# Designing a minibinder against a DUF4160 protein

The starting design is a 93-residue minibinder that lays two helices against a DUF4160 domain-containing protein from Phascolarctobacterium. All structures and outcomes here come from computational prediction, and none has been checked by experiment.

Target sequence: MKLPKYFLDKIAGYYLYYTKHCVIECMHAHASDRKLTEGGSAKFFVLEDGSTIIQNRGVLNDREILKIQKFIKLHYLEMYEKWAKDSEKGFYGENK

Starting design: SETREERKFRKFMKLINLYLKKIKDPKASQEEKRAAALLLARALARNAGNFPPQFYKEIEKAFDRARRVMKKEGIDDEVLEELKRAREKFRSQ

Structure prediction before any mutation:
Amino acid sequence: MKLPKYFLDKIAGYYLYYTKHCVIECMHAHASDRKLTEGGSAKFFVLEDGSTIIQNRGVLNDREILKIQKFIKLHYLEMYEKWAKDSEKGFYGENK
Amino acid sequence: SETREERKFRKFMKLINLYLKKIKDPKASQEEKRAAALLLARALARNAGNFPPQFYKEIEKAFDRARRVMKKEGIDDEVLEELKRAREKFRSQ
Repeated sequence: MKLPKYFLDKIAGYYLYYTKHCVIECMHAHASDRKLTEGGSAKFFVLEDGSTIIQNRGVLNDREILKIQKFIKLHYLEMYEKWAKDSEKGFYGENK
Repeated sequence: SETREERKFRKFMKLINLYLKKIKDPKASQEEKRAAALLLARALARNAGNFPPQFYKEIEKAFDRARRVMKKEGIDDEVLEELKRAREKFRSQ
């Protein structure tokens, strides 16, 4: 398995995952339904308080983006538990 | 310099501290505090047993701190029992 998913189920129609090969980036989540290209997928950087910065919206609409951001705000520490096992980098904007 | 085991433990303590910060957040609703407390208990259950004995004293302190914070913030007995079960699981390993 090349793409570790944060959760088994889709959120707003999309899986949330990260890539192990991007270990130099801070904590992030890609949103894709497995049919989208890299450019068509959304990407969010995750901050220590659970807020997010949109790096790329892809083809996702405002409603889908908001649902994903709200979900991450509630669950980002479960996501961090998984992220921290695979990456040396912390949340976006951390000084370590 | 920090070993691999020490780095894994530091990240685990960071996770615990972030959960505790959410539980203590005066702007959070009681429902939000309870949800964070339940997730903390489950994170402890999943991870506490994954460390060698040199970390056991600090893990016990983390359980004590979690219990103390949850009681102070009014977290109900159902969640406190889940924390207790996580601690028993850790001690049985």

Binder helix 1 supplies most of the interface. Its L15, L18, Y19 and K22 gather around target L77, while K14 rests against target Y80 and F91. Binder R7 and K14 form salt bridges with target E88 and E94, respectively. From binder helix 2, L39 lies against target E78, and R46 and N47 engage target E81.

## Round 1: L15F and K22E

These helix 1 edits greatly reduce predicted binding. Binder L15 originally nestles among target L77, Y80 and E81, and K22 lies against target Y76 and L77. The variant has no reliable pose. Phenylalanine may be too bulky for the leucine's place, but the charge reversal could also contribute.

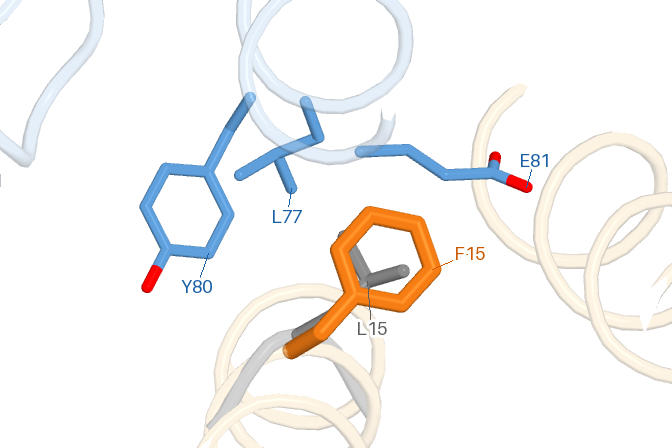
L15F laid onto the earlier pose near target L77, Y80 and E81, with the old side chain gray, the new one orange and target residues blue. Only one of the repeated predictions is pictured each time, with dashes for its possible hydrogen bonds; the text goes by what most predictions agree on, which may be fewer bonds.

## Round 2: Y19H and L39K

Predicted binding is improved. On helix 1, histidine keeps the tyrosine's contact with target L77. On helix 2, lysine preserves the leucine's contact with target E78, adds a salt bridge to it and hydrogen-bonds to the backbone of target L74. A positive charge beside glutamate is the likely benefit, though the edits are not tested separately. Both carry forward into the current lead.

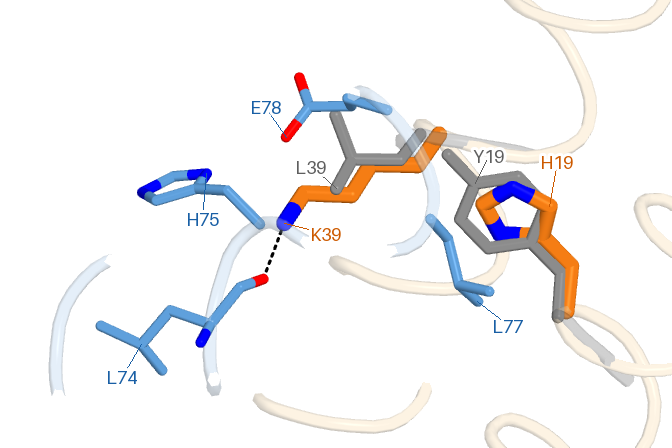
L39K and Y19H beside target L74, H75, L77 and E78.

## Round 3: R10I and L18Q

This pair sharply reduces predicted binding, and no dependable pose emerges. In the current lead, helix 1 places R10 against target K96 and L18 among target E48, L77 and F91. A polar glutamine plausibly suits that largely hydrophobic patch poorly, although isoleucine's part is unknown.

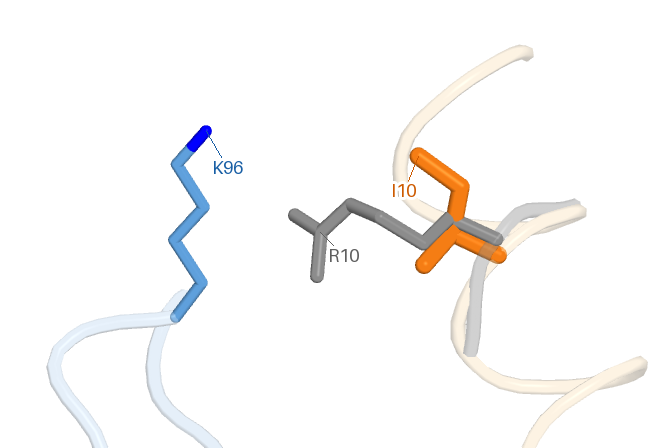
R10I laid onto the earlier pose near target K96.

## Round 4: K14S and L15H

Predicted binding is greatly reduced. Binder K14 in the current lead touches target F91 and pairs with target E48 and E94. Serine has neither the reach nor the charge for this, and histidine makes the hydrophobic position 15 more polar. Either could explain why the variant cannot be placed with confidence.

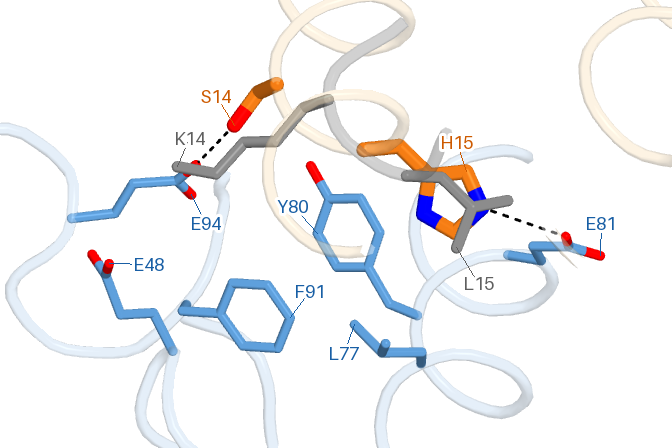
L15H and K14S with target E48, L77, Y80, E81, F91 and E94.

## Round 5: K14P and A43L

The result is a large reduction in predicted binding. Proline gives up the salt bridges of binder K14, makes no lasting target contact and may distort helix 1. On helix 2, leucine presses against target E81, which alanine only grazes. The pose shifts, and binder R7 and R10 lose their packing against target E88 and K96.

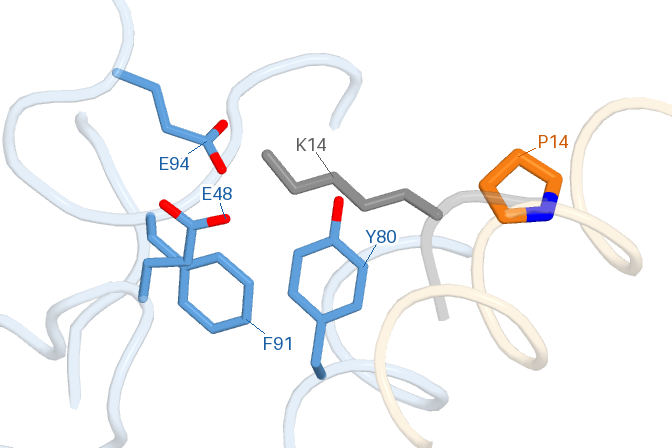
K14P with target E48, Y80, F91 and E94.

## Round 6: H19V and K22D

Together these edits reduce predicted binding severely. Binder V19 only brushes target L77, where histidine makes firm contact, and D22 remains marginal, like the lysine it replaces. The salt bridge from binder K39 to target E78 also disappears. Valine and aspartate both favor helices poorly, which may unsettle this end of helix 1.

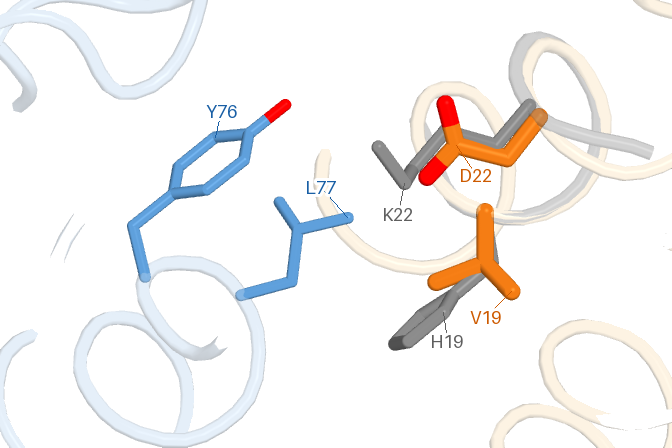
H19V and K22D near target Y76 and L77.

## Round 7: R10F and K11M

Predicted binding is essentially unchanged, so the current lead stays. Binder F10 takes over the arginine's contact with target K96. Methionine keeps the packing of K11 against target Y80, A84 and E88 but loses its hydrogen bonds to the backbone of target E88 and K96. Binder R7 now makes those bonds, which may compensate.

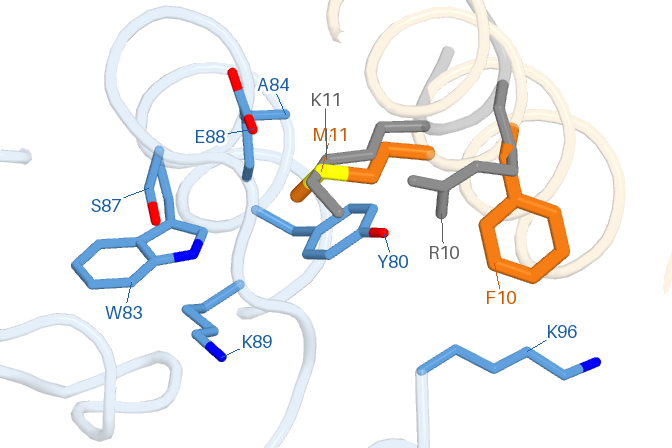
K11M and R10F among target Y80, A84, S87, E88 and K96.

## Round 8: L15V and R46Y

Here predicted binding is greatly reduced, with no trustworthy pose. Valine shortens the binder's reach toward target L77, Y80 and E81, while tyrosine removes the charge that lets helix 2's R46 pair with target E81. Either loss could be responsible.

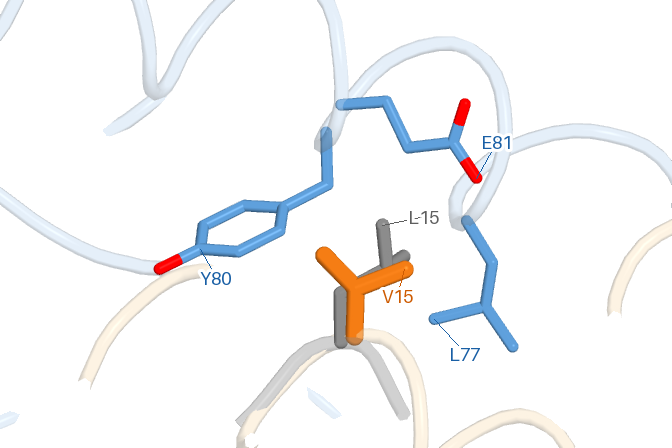
L15V beside target L77, Y80 and E81.

## Round 9: K11R and L18I

Though chemically conservative, these edits strongly reduce predicted binding. Binder R11 gains hydrogen bonds to target S87 and K89, and I18 keeps the leucine's partners, so local contacts do not explain the result. The cost may lie on helix 2, where binder K39 loses its salt bridge and N47 its hydrogen bond to target K85.

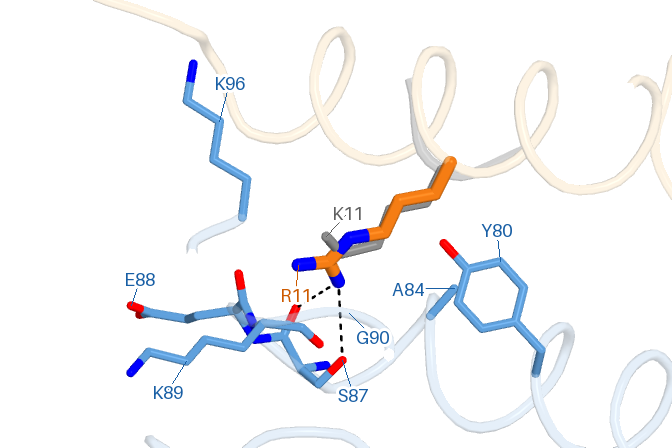
K11R among target Y80, A84, S87, E88, K89 and K96.

## Round 10: K8I and H19V

Predicted binding is reduced. On helix 1, isoleucine settles against target K85, which K8 scarcely reaches, and V19 retains contact with target L77. As in round 6, however, the salt bridge from binder K39 to target E78 is lost. The shared valine is a suspect, though it is never tested alone.

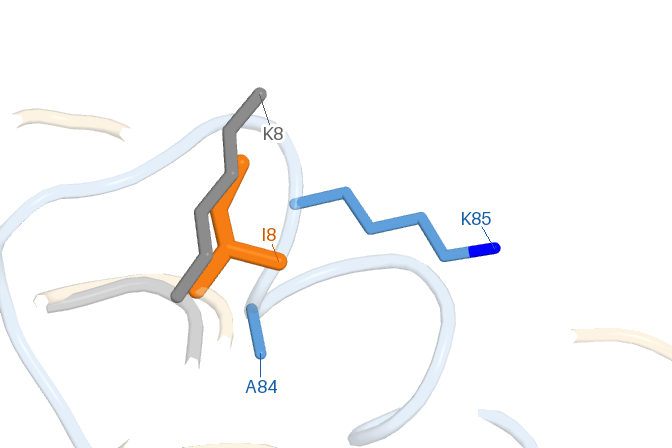
K8I beside target A84 and K85.

## Round 11: K22L and N47K

A large reduction in predicted binding follows. Binder L22, like lysine, only skims target Y76 and L77. On helix 2, N47 hydrogen-bonds to target E81 and K85, whereas lysine offers just a salt bridge to E81. Asparagine's amide can both donate and accept hydrogen bonds, which probably suits these oppositely charged neighbors better.

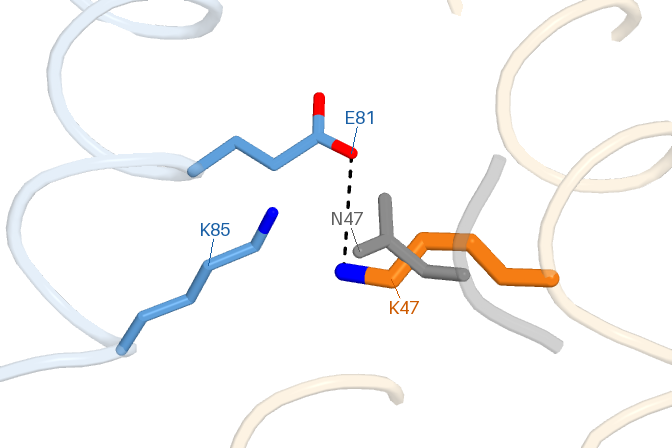
N47K beside target E81 and K85.

## Round 12: K8R and A43D

Predicted binding is heavily reduced. Binder R8 loses even the lysine's faint contact with target A84 and K85. Aspartate replaces a small, neutral helix 2 residue with a negative charge close to target E81. The pose shifts, plausibly because the two acids repel.

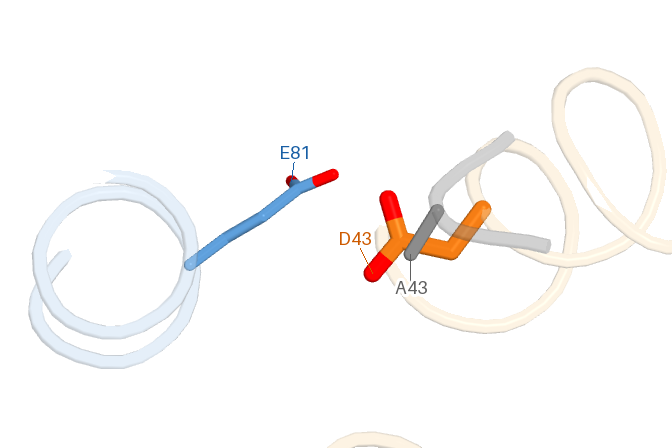
A43D beside target E81.

## Round 13: K8L and K22L

These edits leave predicted binding about unchanged and are not kept. Binder L8 makes firmer contact with target K85 than lysine does, while L22 stays at the fringe of target Y76 and L77. Since K22L is tolerated here, N47K becomes the likelier cause of the loss in round 11.

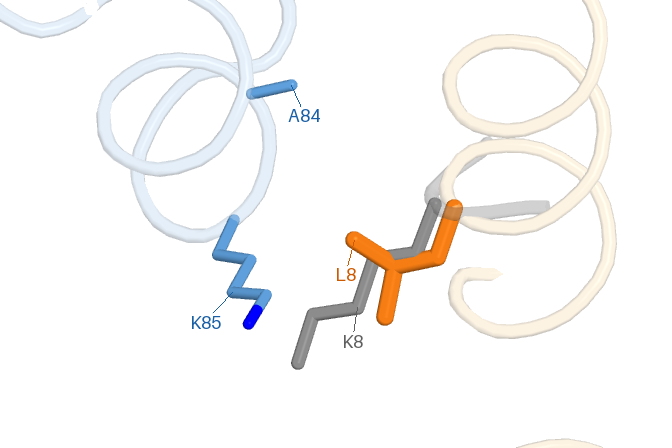
K8L beside target A84 and K85.

## Round 14: R10W and K22V

Predicted binding is reduced by a wide margin. Neither new side chain holds a target contact, so the binder loses R10's packing against target K96 and K22's light touch on Y76 and L77. Phenylalanine is tolerated at position 10 in round 7, so tryptophan may be too large, or valine may be the problem.

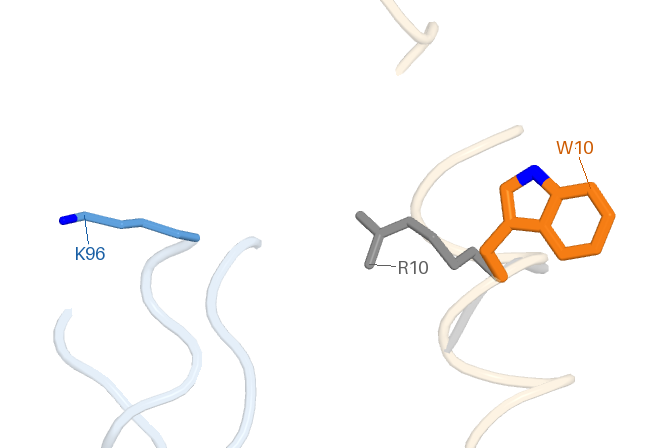
R10W near target K96.

## Round 15: K11A and L15S

Shortening both side chains greatly reduces predicted binding. Each still touches target Y80, but binder A11 loses the lysine's other packing and its backbone hydrogen bonds, and S15 loses target L77 and E81. The middle of helix 1 appears to need longer side chains to fill the interface.

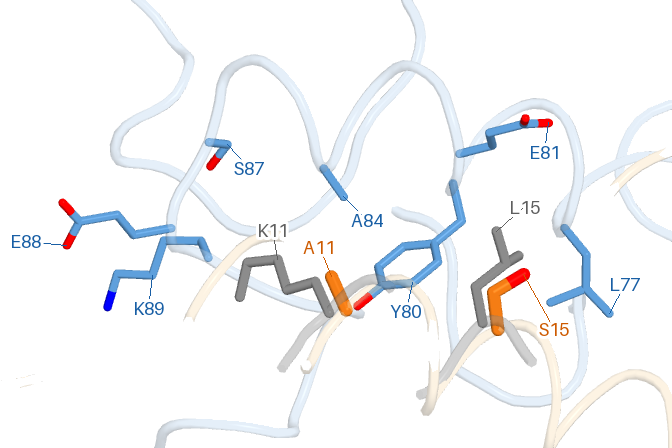
K11A and L15S facing target L77, Y80, E81, A84 and E88.

## Round 16: R4K and N47I

Predicted binding is again much reduced. Binder position 4, early in helix 1, has no stable target contact with either residue. Isoleucine at 47 cannot make the asparagine's hydrogen bonds to target E81 and K85 and loses contact altogether, making it the more probable cause.

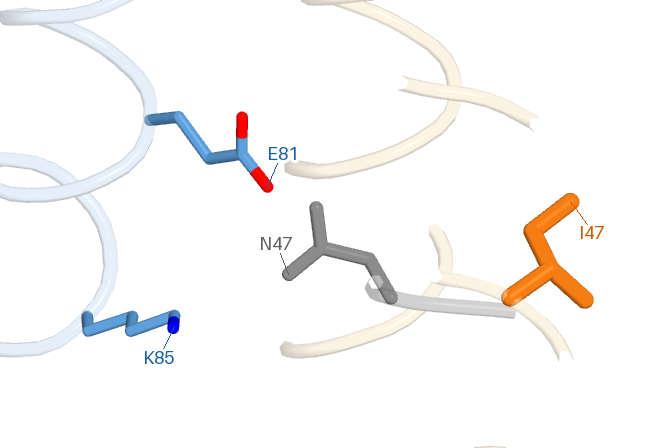
N47I near target E81 and K85.

## Round 17: K8F and K11M

This combination reduces predicted binding steeply. Binder F8 moves in against target Y80 and A84, both partners of K11 in the current lead, while M11 now meets target Y80 and F91. The pose shifts, and binder K14 leaves target F91. Because K11M is tolerated in round 7, the phenylalanine may be driving the rearrangement.

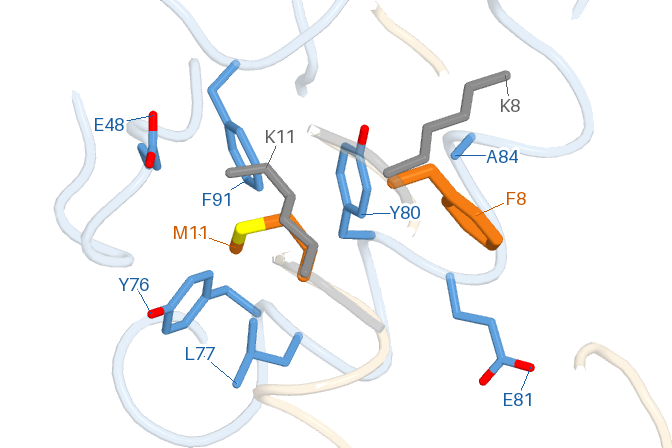
K11M and K8F near target Y80, A84 and F91, with the old binder laid onto the new pose.

## Round 18: L18S and N47T

Predicted binding is greatly reduced, and the pose becomes uncertain. Serine is too small to replace binder L18 among target E48, L77 and F91. Threonine is polar but shorter than N47, so it may fail to bridge target E81 and K85. The two effects cannot be separated.

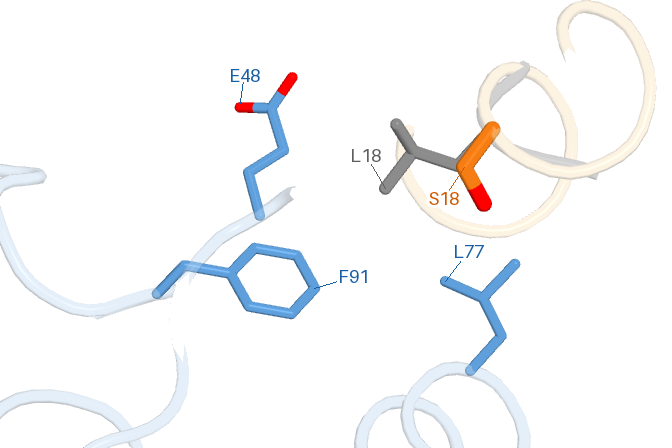
L18S laid onto the earlier pose near target E48, L77 and F91.

## Round 19: H19Y and K22L

Predicted binding is improved, and both edits are kept. The restored tyrosine lies against target L77, as histidine does, and binder L22 now joins it, replacing the lysine's faint contact. Leucine stays marginal alongside H19 in rounds 11 and 13, so Y19 and L22 may work together to cover this hydrophobic residue.

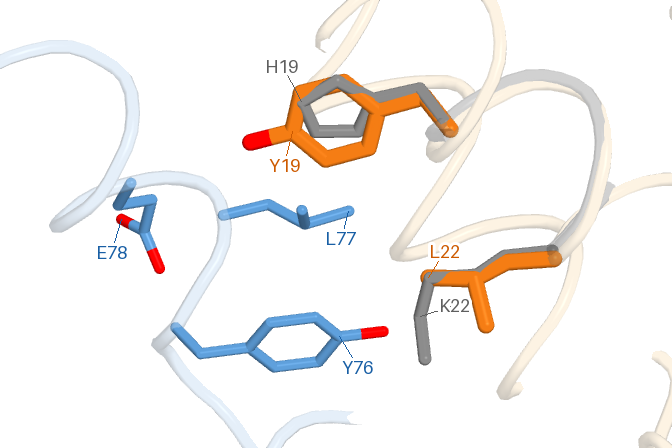
H19Y and K22L beside target Y76, L77 and E78.

## The final design

The round 19 design is the best overall. It differs from the start only by K22L and L39K, yet its predicted binding is greatly improved and its modelled interface is confident.

Final design: SETREERKFRKFMKLINLYLKLIKDPKASQEEKRAAALKLARALARNAGNFPPQFYKEIEKAFDRARRVMKKEGIDDEVLEELKRAREKFRSQ

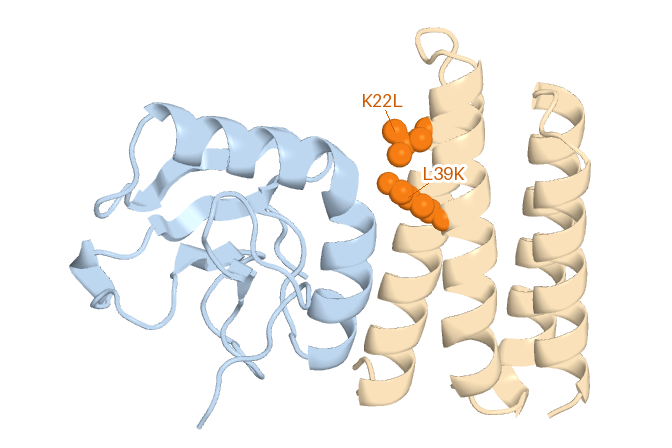
The final complex, with the target pale blue, the binder pale orange and side chains that differ from the start as orange spheres.

## What this target wants

The predictions favor a hydrophobic strip on binder helix 1, with leucines at 15, 18 and 22 and tyrosine at 19, covering target L77, Y80 and F91. Binder position 11 appears to need a long side chain, lysine or methionine, against target Y80 and A84.

Around that strip, they favor positive charges facing the target's glutamates: binder R7 for E88, K14 for E48 and E94, K39 for E78, and R46 for E81. Binder N47 suits the mixed charges of target E81 and K85.

Since every round changes two residues, individual cautions remain inferences. The predictions weigh against small or polar replacements in the strip, losing K14 or N47, an aromatic ring at binder position 8, and a bulky or acidic residue at binder position 43.